Target, a DUF2442 domain-containing protein from Chloroflexota: MNWYPIPYPASAYTFPSEALIHKVRFDDQYIHLDLTDGRILSIPLSWIPTLHNAAPAERQQFTISRDRKALIWDPDVCSINDELFIDDYLCNRAR

Starting nanobody (numbered sequentially, not by an antibody scheme): EVQLVESGGGLVQPGGSLRLSCTTSTSISSLDLMGWYRQAPGKQRELVASIFNSGSTDYADSMKGRFTISRDNARNTVFLEMNNLTTEDTAVYYCNALRLDEYGQGKNYWGQGTQVTVSS

The predicted pose of the binder on its target:
């Protein structure tokens, strides 16, 4: 087996920083969160039963929290009663 | 500002049909999503049907096969055809439009509502 060095030093890489919600998009299977550090966080709708079982139109009825770390659905506005915190999905465990 | 005007409500016997119309003050192609909601007295408002700008439609499970949403872009009008009506369909029906901002967050616009009464 030939061993080859990685062609770039670690300083040439960018690593995650503060992740805040910039933009939200849905498709048939995922919610996609464009984050301020340039990453896209894609979460399967099947992981979030309130969204999975809701009509696509109702999924769009969120507001973004003041600190931009959460999506909030108001059950007085739509059928969804939930909050989605991005930090819960940036690690291995849901909160 | 988007204004929505509903029409076509009224009194109908069980098993009957009605067609609701919703006319918008702006081009409906500029709206990301339009739909119909209903609210019976003492109940939470519920989605009946929706139509995306793409033409894709969605229906609440209890309305499938009985209700049809459609649109006429030239007339800036969205329709709800309601068939096989029962007394449980009695409600105020509201037209809704959603316009997404650059962040994907929606601004809702609502009509004043049109009464549908199904009575035997």
């Amino acid at each position: 087996m030939n061993w080859y060095p990685i062609p770039y030093p670690a300083s040439a890489y960018t690593f995650p920083s503060e992740a805040l919600i910039h933009k939200v998009r849905f498709d048939d299977q995922y919610i996609h969160l464009d984050l301020t550090d340039g990453r896209i966080l894609s979460i399967p709708l099947s992981w979030i039963p309130t969204l999975h079982n809701a009509a696509p139109a109702e999924r769009q009825q969120f507001t973004i929290s003041r600190d931009r770390k959460a999506l909030i659905w108001d059950p007085d506005v739509c059928s969804i009663n939930d909050e989605l915190f991005i930090d819960d999905y940036l690690c291995n465990r849901a909160r | 500002e988007v204004q929505l005007v509903e029409s076509g409500g009224g009194l109908v016997q069980p098993g009957g049909s009605l067609r609701l119309s919703c006319t918008t003050s702006t081009s409906i192609s500029s709206l990301d999503l339009m739909g119909w909601y209903r609210q019976a007295p003492g109940k939470q408002r519920e989605l009946v049907a929706s139509i995306f700008n793409s033409g894709s439609t969605d229906y609440a499970d209890s309305m499938k096969g009985r209700f049809t949403i459609s649109r006429d872009n030239a007339r800036n009008t969205v329709f709800l055809e309601m068939n096989n009506l029962t007394t449980e369909d009695t409600a105020v029906y509201y037209c809704n439009a959603l316009r997404l901002d650059e962040y994907g967050q929606g601004k809702n616009y609502w009509g004043q509502g049109t009464q549908v009464t199904v009575s035997s």

All structures and effects described here were predicted by computer rather than measured, and real binding may differ.

## Mutant 1: L100I, N108R

In the binder's CDR3, Leu100 grazed the target's helical Gln60, and Asn108 hydrogen-bonded to the loop residue Gln61. No effect on affinity was expected from these edits, so the starting design remained the reference. Ile100 packed against Gln60, while Arg108 kept the Gln61 bond, reached the target's Val77 backbone and formed a salt bridge with its Glu58. The cost of immobilizing a flexible, charged side chain may have offset these gains.

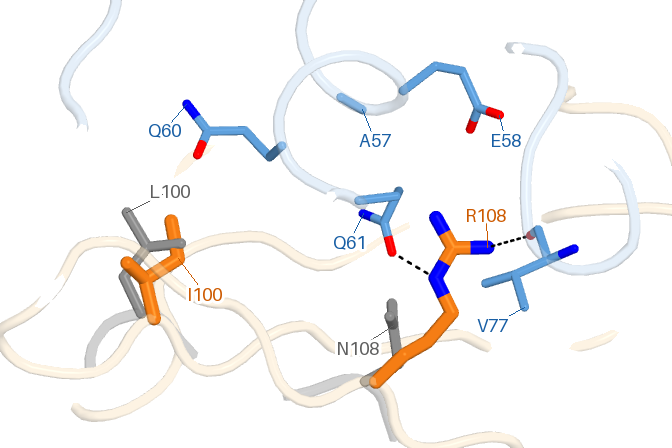
N108R and L100I near target Ala57, Glu58, Gln60, Gln61 and Val77, with old side chains gray, new ones orange and target residues blue. Throughout, dashed lines are the polar contacts of just the one model drawn; the discussion ignores those that don't recur across predictions.

## Mutant 2: S50N, G106R

The binder's Ser50 (CDR2) and Gly106 (CDR3) lay at the fringes of target Ala57 and Gln60, respectively. What followed from the edits was a severe predicted impairment. No reliable pose emerged. Both replacements were larger, and either could have crowded the target's helix.

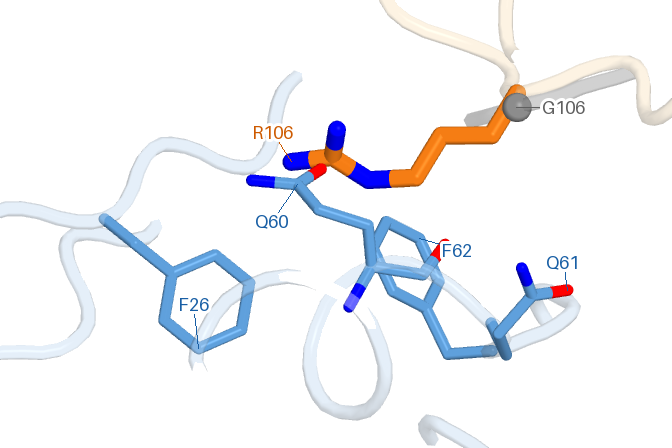
G106R laid onto the reference pose, near target Phe26, Gln60, Gln61 and Phe62.

## Mutant 3: D32Y, Y103F

Binder Asp32 (CDR1) had no stable contact, while Tyr103 (CDR3) rested on target His22 and paired backbones with Val24 in the same strand. In simulations, this mutant was predicted to bind more favorably and became the reference. The pose shifted, with Tyr32 packing on target Gln60 and Phe103 adding target Ile64 to the old contacts. A ring reaching the helix and a less polar ring beside Ile64 were both plausible contributors.

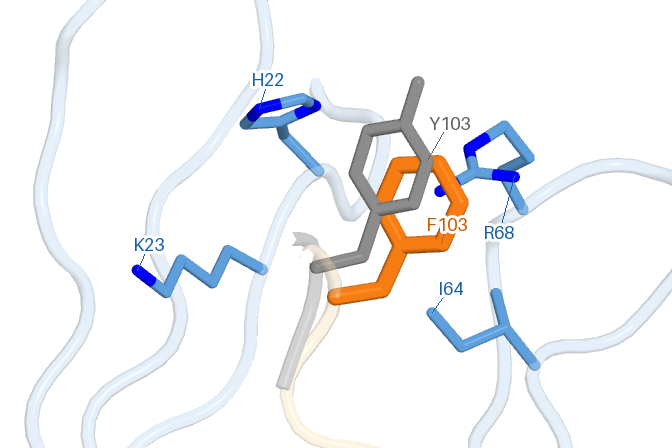
Y103F among target His22, Lys23, Ile64 and Arg68.

## Mutant 4: L98I, G106H

In CDR3, binder Leu98 packed against target Ala57 and Gln61, and Gly106 shared a backbone hydrogen bond with Gln60. The predicted effect on affinity was detrimental. Both new residues contacted Gln60, and His106 also met target Phe62, but the pose moved and binder Phe103 lost its backbone bond to Val24. The bulky histidine may have levered the loop off that strand, although Ile98 could have shared the blame.

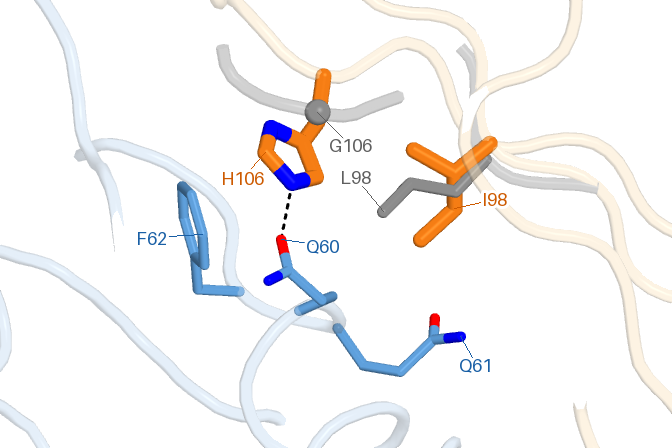
G106H and L98I near target Gln60, Gln61 and Phe62, with the old binder laid onto the new pose.

## Mutant 5: Y32F, E102Q

Binder Tyr32 lay against target Gln60, and Glu102 (CDR3) only brushed target Lys23. The edits had no net effect on modelled binding, and the reference stood. Phe32 and Gln102 made the same contacts, suggesting that neither the hydroxyl nor the negative charge was essential in this pose.

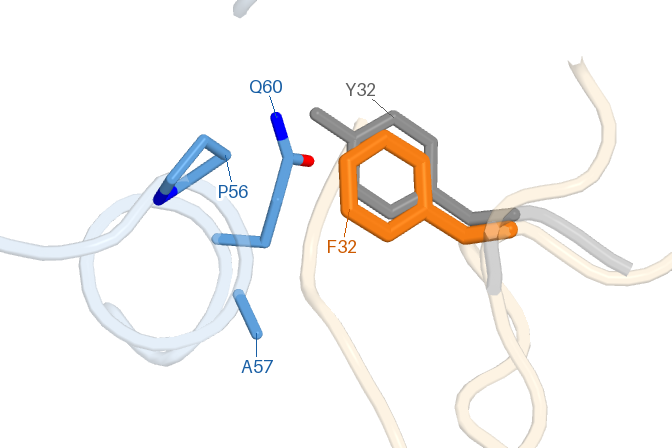
Y32F beside target Pro56, Ala57 and Gln60.

## Mutant 6: E102L

Binder Glu102 had only its marginal contact with target Lys23. The mutant was predicted to bind more favorably than the reference and replaced it. Leu102 was just as peripheral, so its own contacts did not explain the gain. Elsewhere, binder Tyr37 hydrogen-bonded to target Glu58, and the backbone bond to Gln60 passed from binder Gly106 to Gly104, hinting that the loop had resettled.

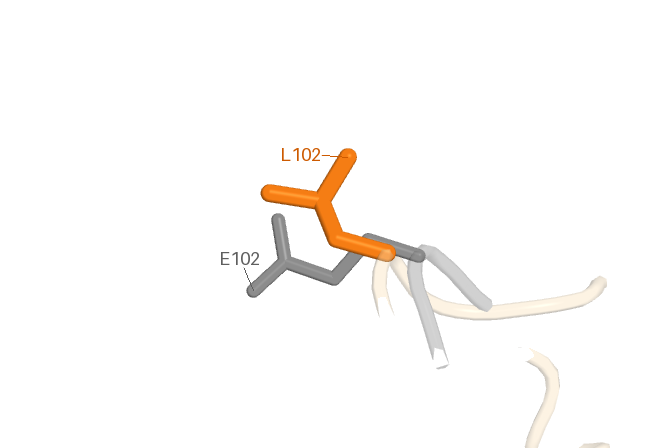
E102L, with no target residue close enough to be drawn.

## Mutant 7: L33I, L98N

Binder Leu33 (CDR1) covered target Ala57, and Leu98 now rested on Gln60. The expected effect on affinity was unfavorable. Ile33 reached both target residues, but Asn98 only skimmed Gln60 and Gln61, and binder Tyr32 lost a hydrogen bond it had made to Gln60. Reduced nonpolar cover at 98 was one possible cause, and the changed branching at 33 another.

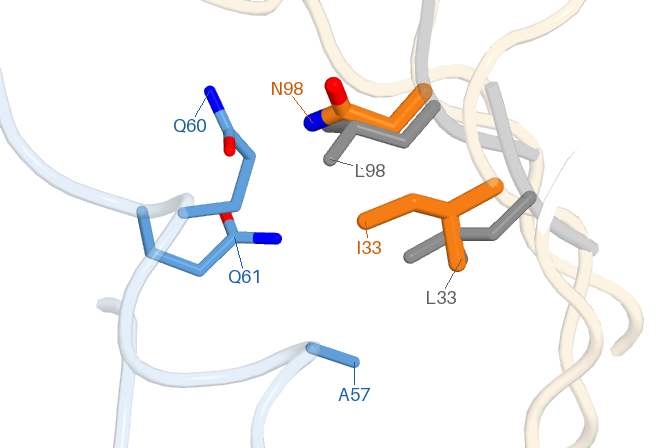
L33I and L98N near target Ala57, Gln60 and Gln61.

## Mutant 8: L100V, L102E

Binder Leu100 packed on target Gln60, while Leu102 hardly met Lys23. These edits brought a large impairment in predicted binding. Val100 scarcely reached Gln60, Glu102 stayed peripheral, and the bonds from binder Tyr37 and Gly104 disappeared. Restoring Glu102 presumably undid the previous gain, but the size of the drop suggested that valine was also too short.

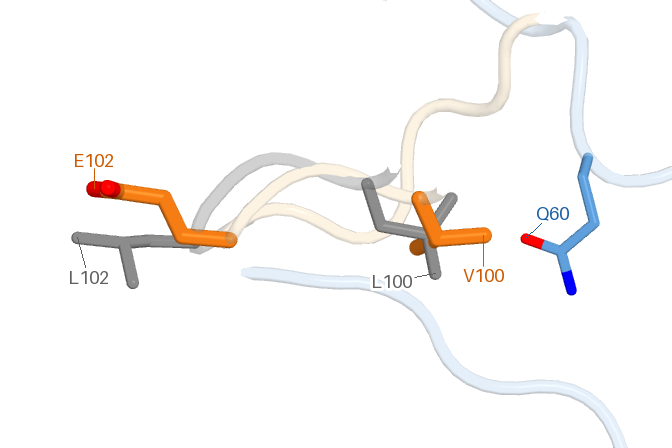
L100V and L102E, with target Gln60.

## Mutant 9: L102E, G106A

Binder Leu102 and Gly106 made only glancing contact with target Lys23 and Gln60, respectively. From the simulations, the mutant was expected to bind more favorably, and it was carried forward as the reference. Glu102 remained marginal, while Ala106 packed against Gln60. This sequence differed from mutant 3 only by G106A, which isolated the alanine's benefit. Its methyl group probably filled a small gap and may have stiffened the loop.

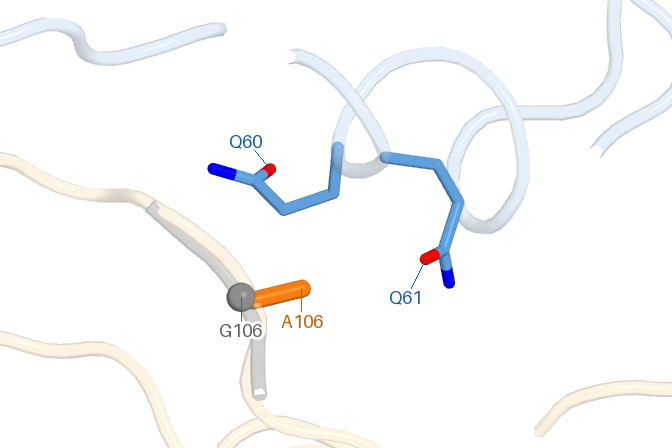
G106A beside target Gln60 and Gln61.

## Mutant 10: L98F, Q105N

Binder Leu98 sat on target Gln60, while Gln105 (CDR3) lay across target Phe62 and Ile64 and hydrogen-bonded to the Ile64 backbone. The computed effect on affinity was strongly detrimental. The model found no dependable pose. Phenylalanine may have been too bulky, or asparagine, one methylene shorter than glutamine, unable to reach that backbone.

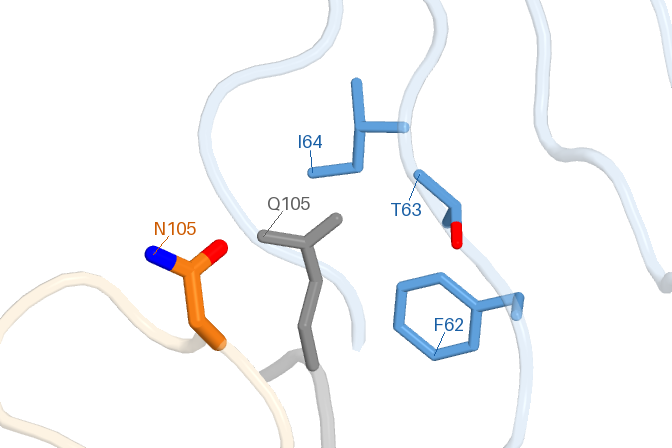
Q105N laid onto the reference pose, near target Phe62, Thr63 and Ile64.

## Mutant 11: L100K, F103Y

Binder Leu100 packed on target Gln60, and Phe103 held its place on His22 and the Val24 backbone. Predicted binding was sharply impaired by the edits. Tyr103 preserved both contacts, whereas Lys100 traded packing for a hydrogen bond to Gln60, and binder Tyr37 and Gly104 lost their bonds. A charge seemed a poor substitute for nonpolar cover, though the restored hydroxyl could also have mattered.

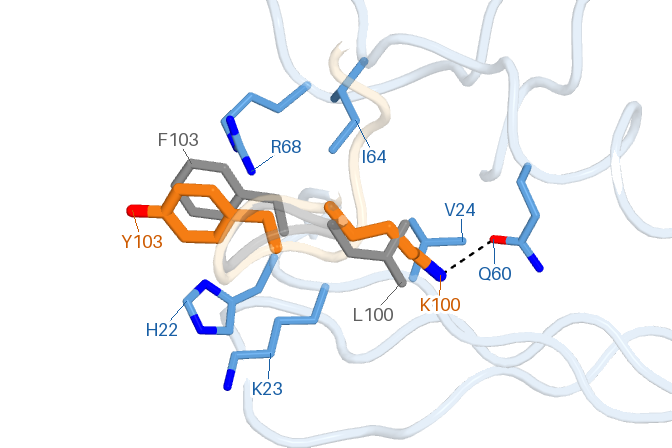
F103Y and L100K near target His22, Lys23, Val24, Gln60, Ile64 and Arg68.

## Mutant 12: G104H, A106S

Binder Gly104 hydrogen-bonded through its backbone to target Gln60, against which Ala106 packed. The mutant was predicted to bind far less favorably than the reference. Its placement was too uncertain to assign contacts. Histidine may not have fitted the space or backbone shape that glycine allowed, and serine added polarity where a methyl had served.

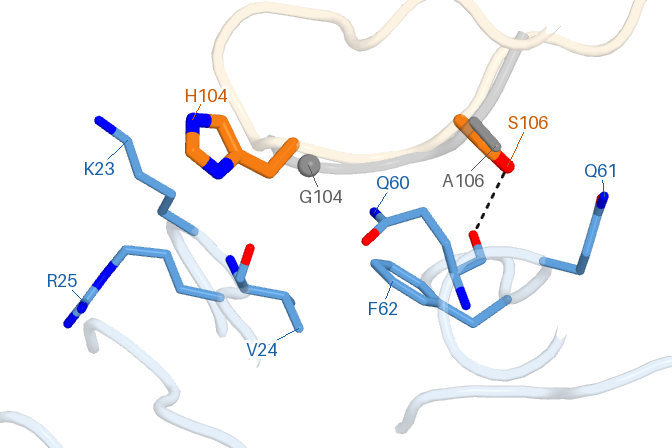
G104H and A106S near target Lys23, Val24, Arg25, Gln60, Gln61 and Phe62.

## Mutant 13: Y32D, A106H

Binder Tyr32 and Ala106 both packed on target Gln60, with Tyr32 also hydrogen-bonding to it. The expected effect on affinity was very harmful. Asp32 made no lasting contact. His106 engaged Gln60 and Phe62, but as in mutant 4, binder Leu100 left Gln60 and Phe103 lost its bond to Val24. That repetition suggested histidine displaced the loop, on top of any cost from losing the tyrosine.

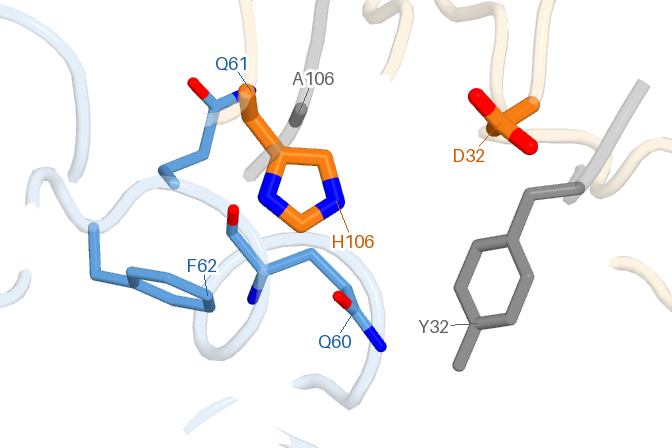
A106H and Y32D near target Gln60, Gln61 and Phe62.

## Mutant 14: Q105N, A106S

Binder Gln105 spanned target Phe62 and Ile64, bonding to the latter's backbone, and Ala106 rested on Gln60. What followed was a large predicted loss of binding. Asn105 kept only the Ile64 packing. Ser106 bonded to the backbones of Gln60 and Phe62, but binder Leu100 and Gly104 lost their hold on Gln60. The new polar contacts apparently could not replace those lost.

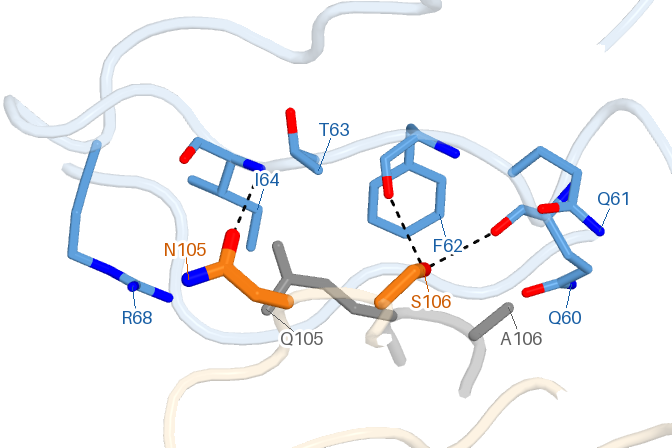
Q105N and A106S near target Gln60, Gln61, Phe62, Thr63, Ile64 and Arg68.

## Mutant 15: L33F, F103G

Binder Leu33 covered target Ala57, while Phe103 packed on His22 and paired with Val24. In simulations, this mutant was predicted to bind much less favorably than the reference. No convincing pose was found. Glycine removed the ring and probably loosened the backbone pairing, while Phe33 may have crowded the helix.

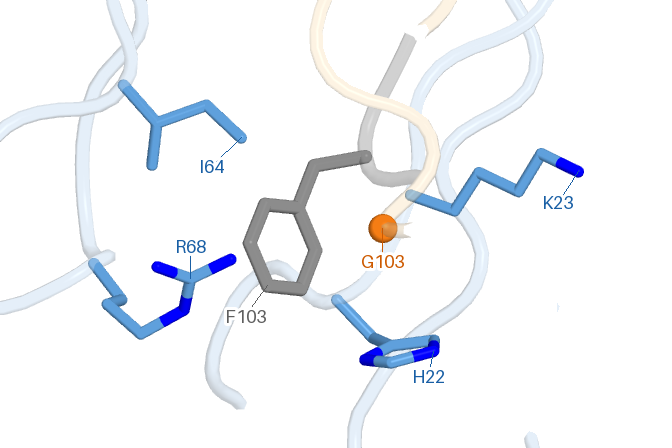
F103G laid onto the reference pose, near target His22, Lys23, Ile64 and Arg68.

## Mutant 16: F103L, G104Q

Binder Phe103 linked to target His22 and Val24, and the adjacent Gly104 to Gln60. The modelled effect on affinity was severely detrimental. The complex had no trustworthy arrangement. Leucine may have matched His22 less well than a flat ring, or position 104 may have lacked room for a side chain.

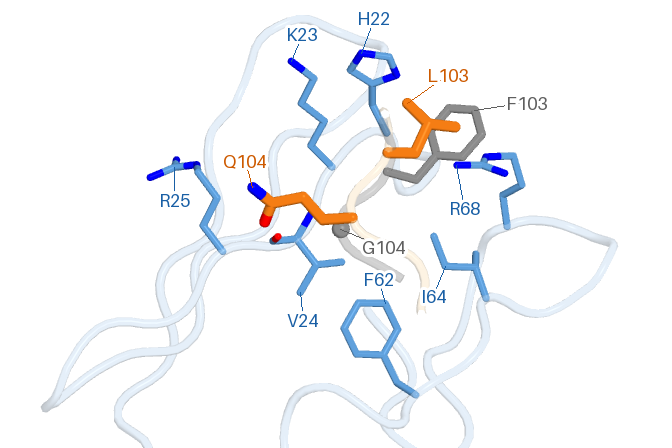
F103L and G104Q near target His22, Lys23, Val24, Arg25, Phe62, Ile64 and Arg68.

## Mutant 17: L100Y

Binder Leu100 packed against target Gln60. This single edit greatly impaired predicted binding. No credible pose remained, suggesting that the site could not accommodate a large, rigid ring.

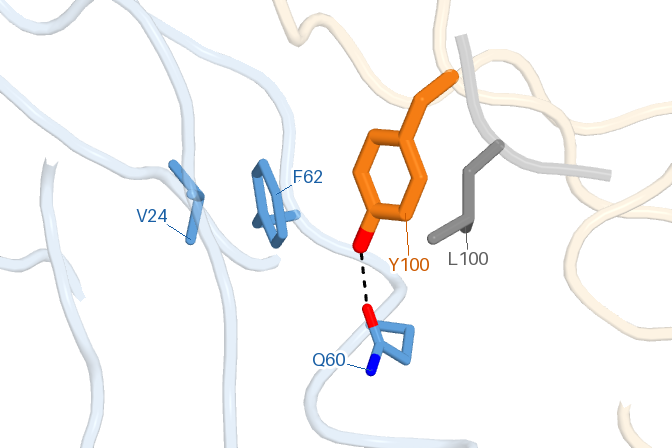
L100Y near target Val24, Gln60 and Phe62.

## The final design

Mutant 9 was the best overall, carrying D32Y, Y103F and G106A. Its interface was modelled with confidence, and it was predicted to bind far better than the starting design.

Final sequence: EVQLVESGGGLVQPGGSLRLSCTTSTSISSLYLMGWYRQAPGKQRELVASIFNSGSTDYADSMKGRFTISRDNARNTVFLEMNNLTTEDTAVYYCNALRLDEFGQAKNYWGQGTQVTVSS

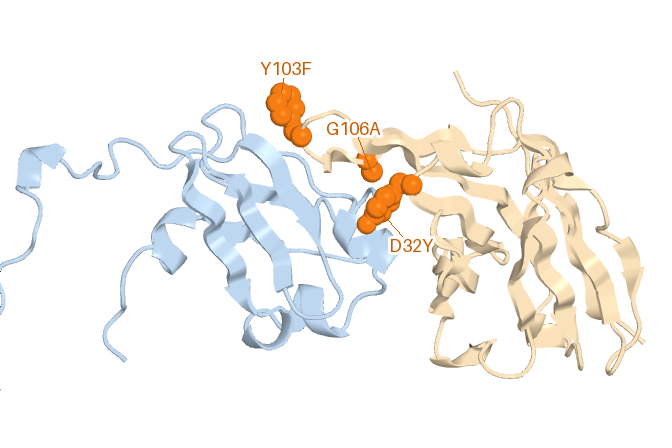
The final complex, with the target pale blue, the binder pale orange and side chains that differ from the start as orange spheres.

## What the target wanted

The predictions favored close, largely nonpolar packing around target Gln60: an aromatic ring at binder position 32, leucines at 98 and 100, and alanine at 106. Isoleucine appeared tolerable at 100, but tyrosine was not, and mutants with valine or lysine there fared badly. Along the same target helix, binder Phe52 and Asp58 met Pro56, Leu33 covered Ala57, and Tyr37 bonded to Glu58.

The rest of CDR3 tied this patch to the target's strand and loop. The favored binder had Phe103 on His22 with its backbone paired to Val24, Gly104 bonded to Gln60, Gln105 reaching the Ile64 backbone, and Asn108 bonded to Gln61. Position 102 made little contact and accepted varied chemistry.

The predictions argued against anything larger than alanine at 106, a side chain at 104, a shorter one at 105, or losing the ring at 103, although these were tested only alongside other edits. Extra hydrogen bonds and a salt bridge did not by themselves signal better predicted binding, and were best not bought at the expense of Gln60 packing or the Val24 backbone pairing.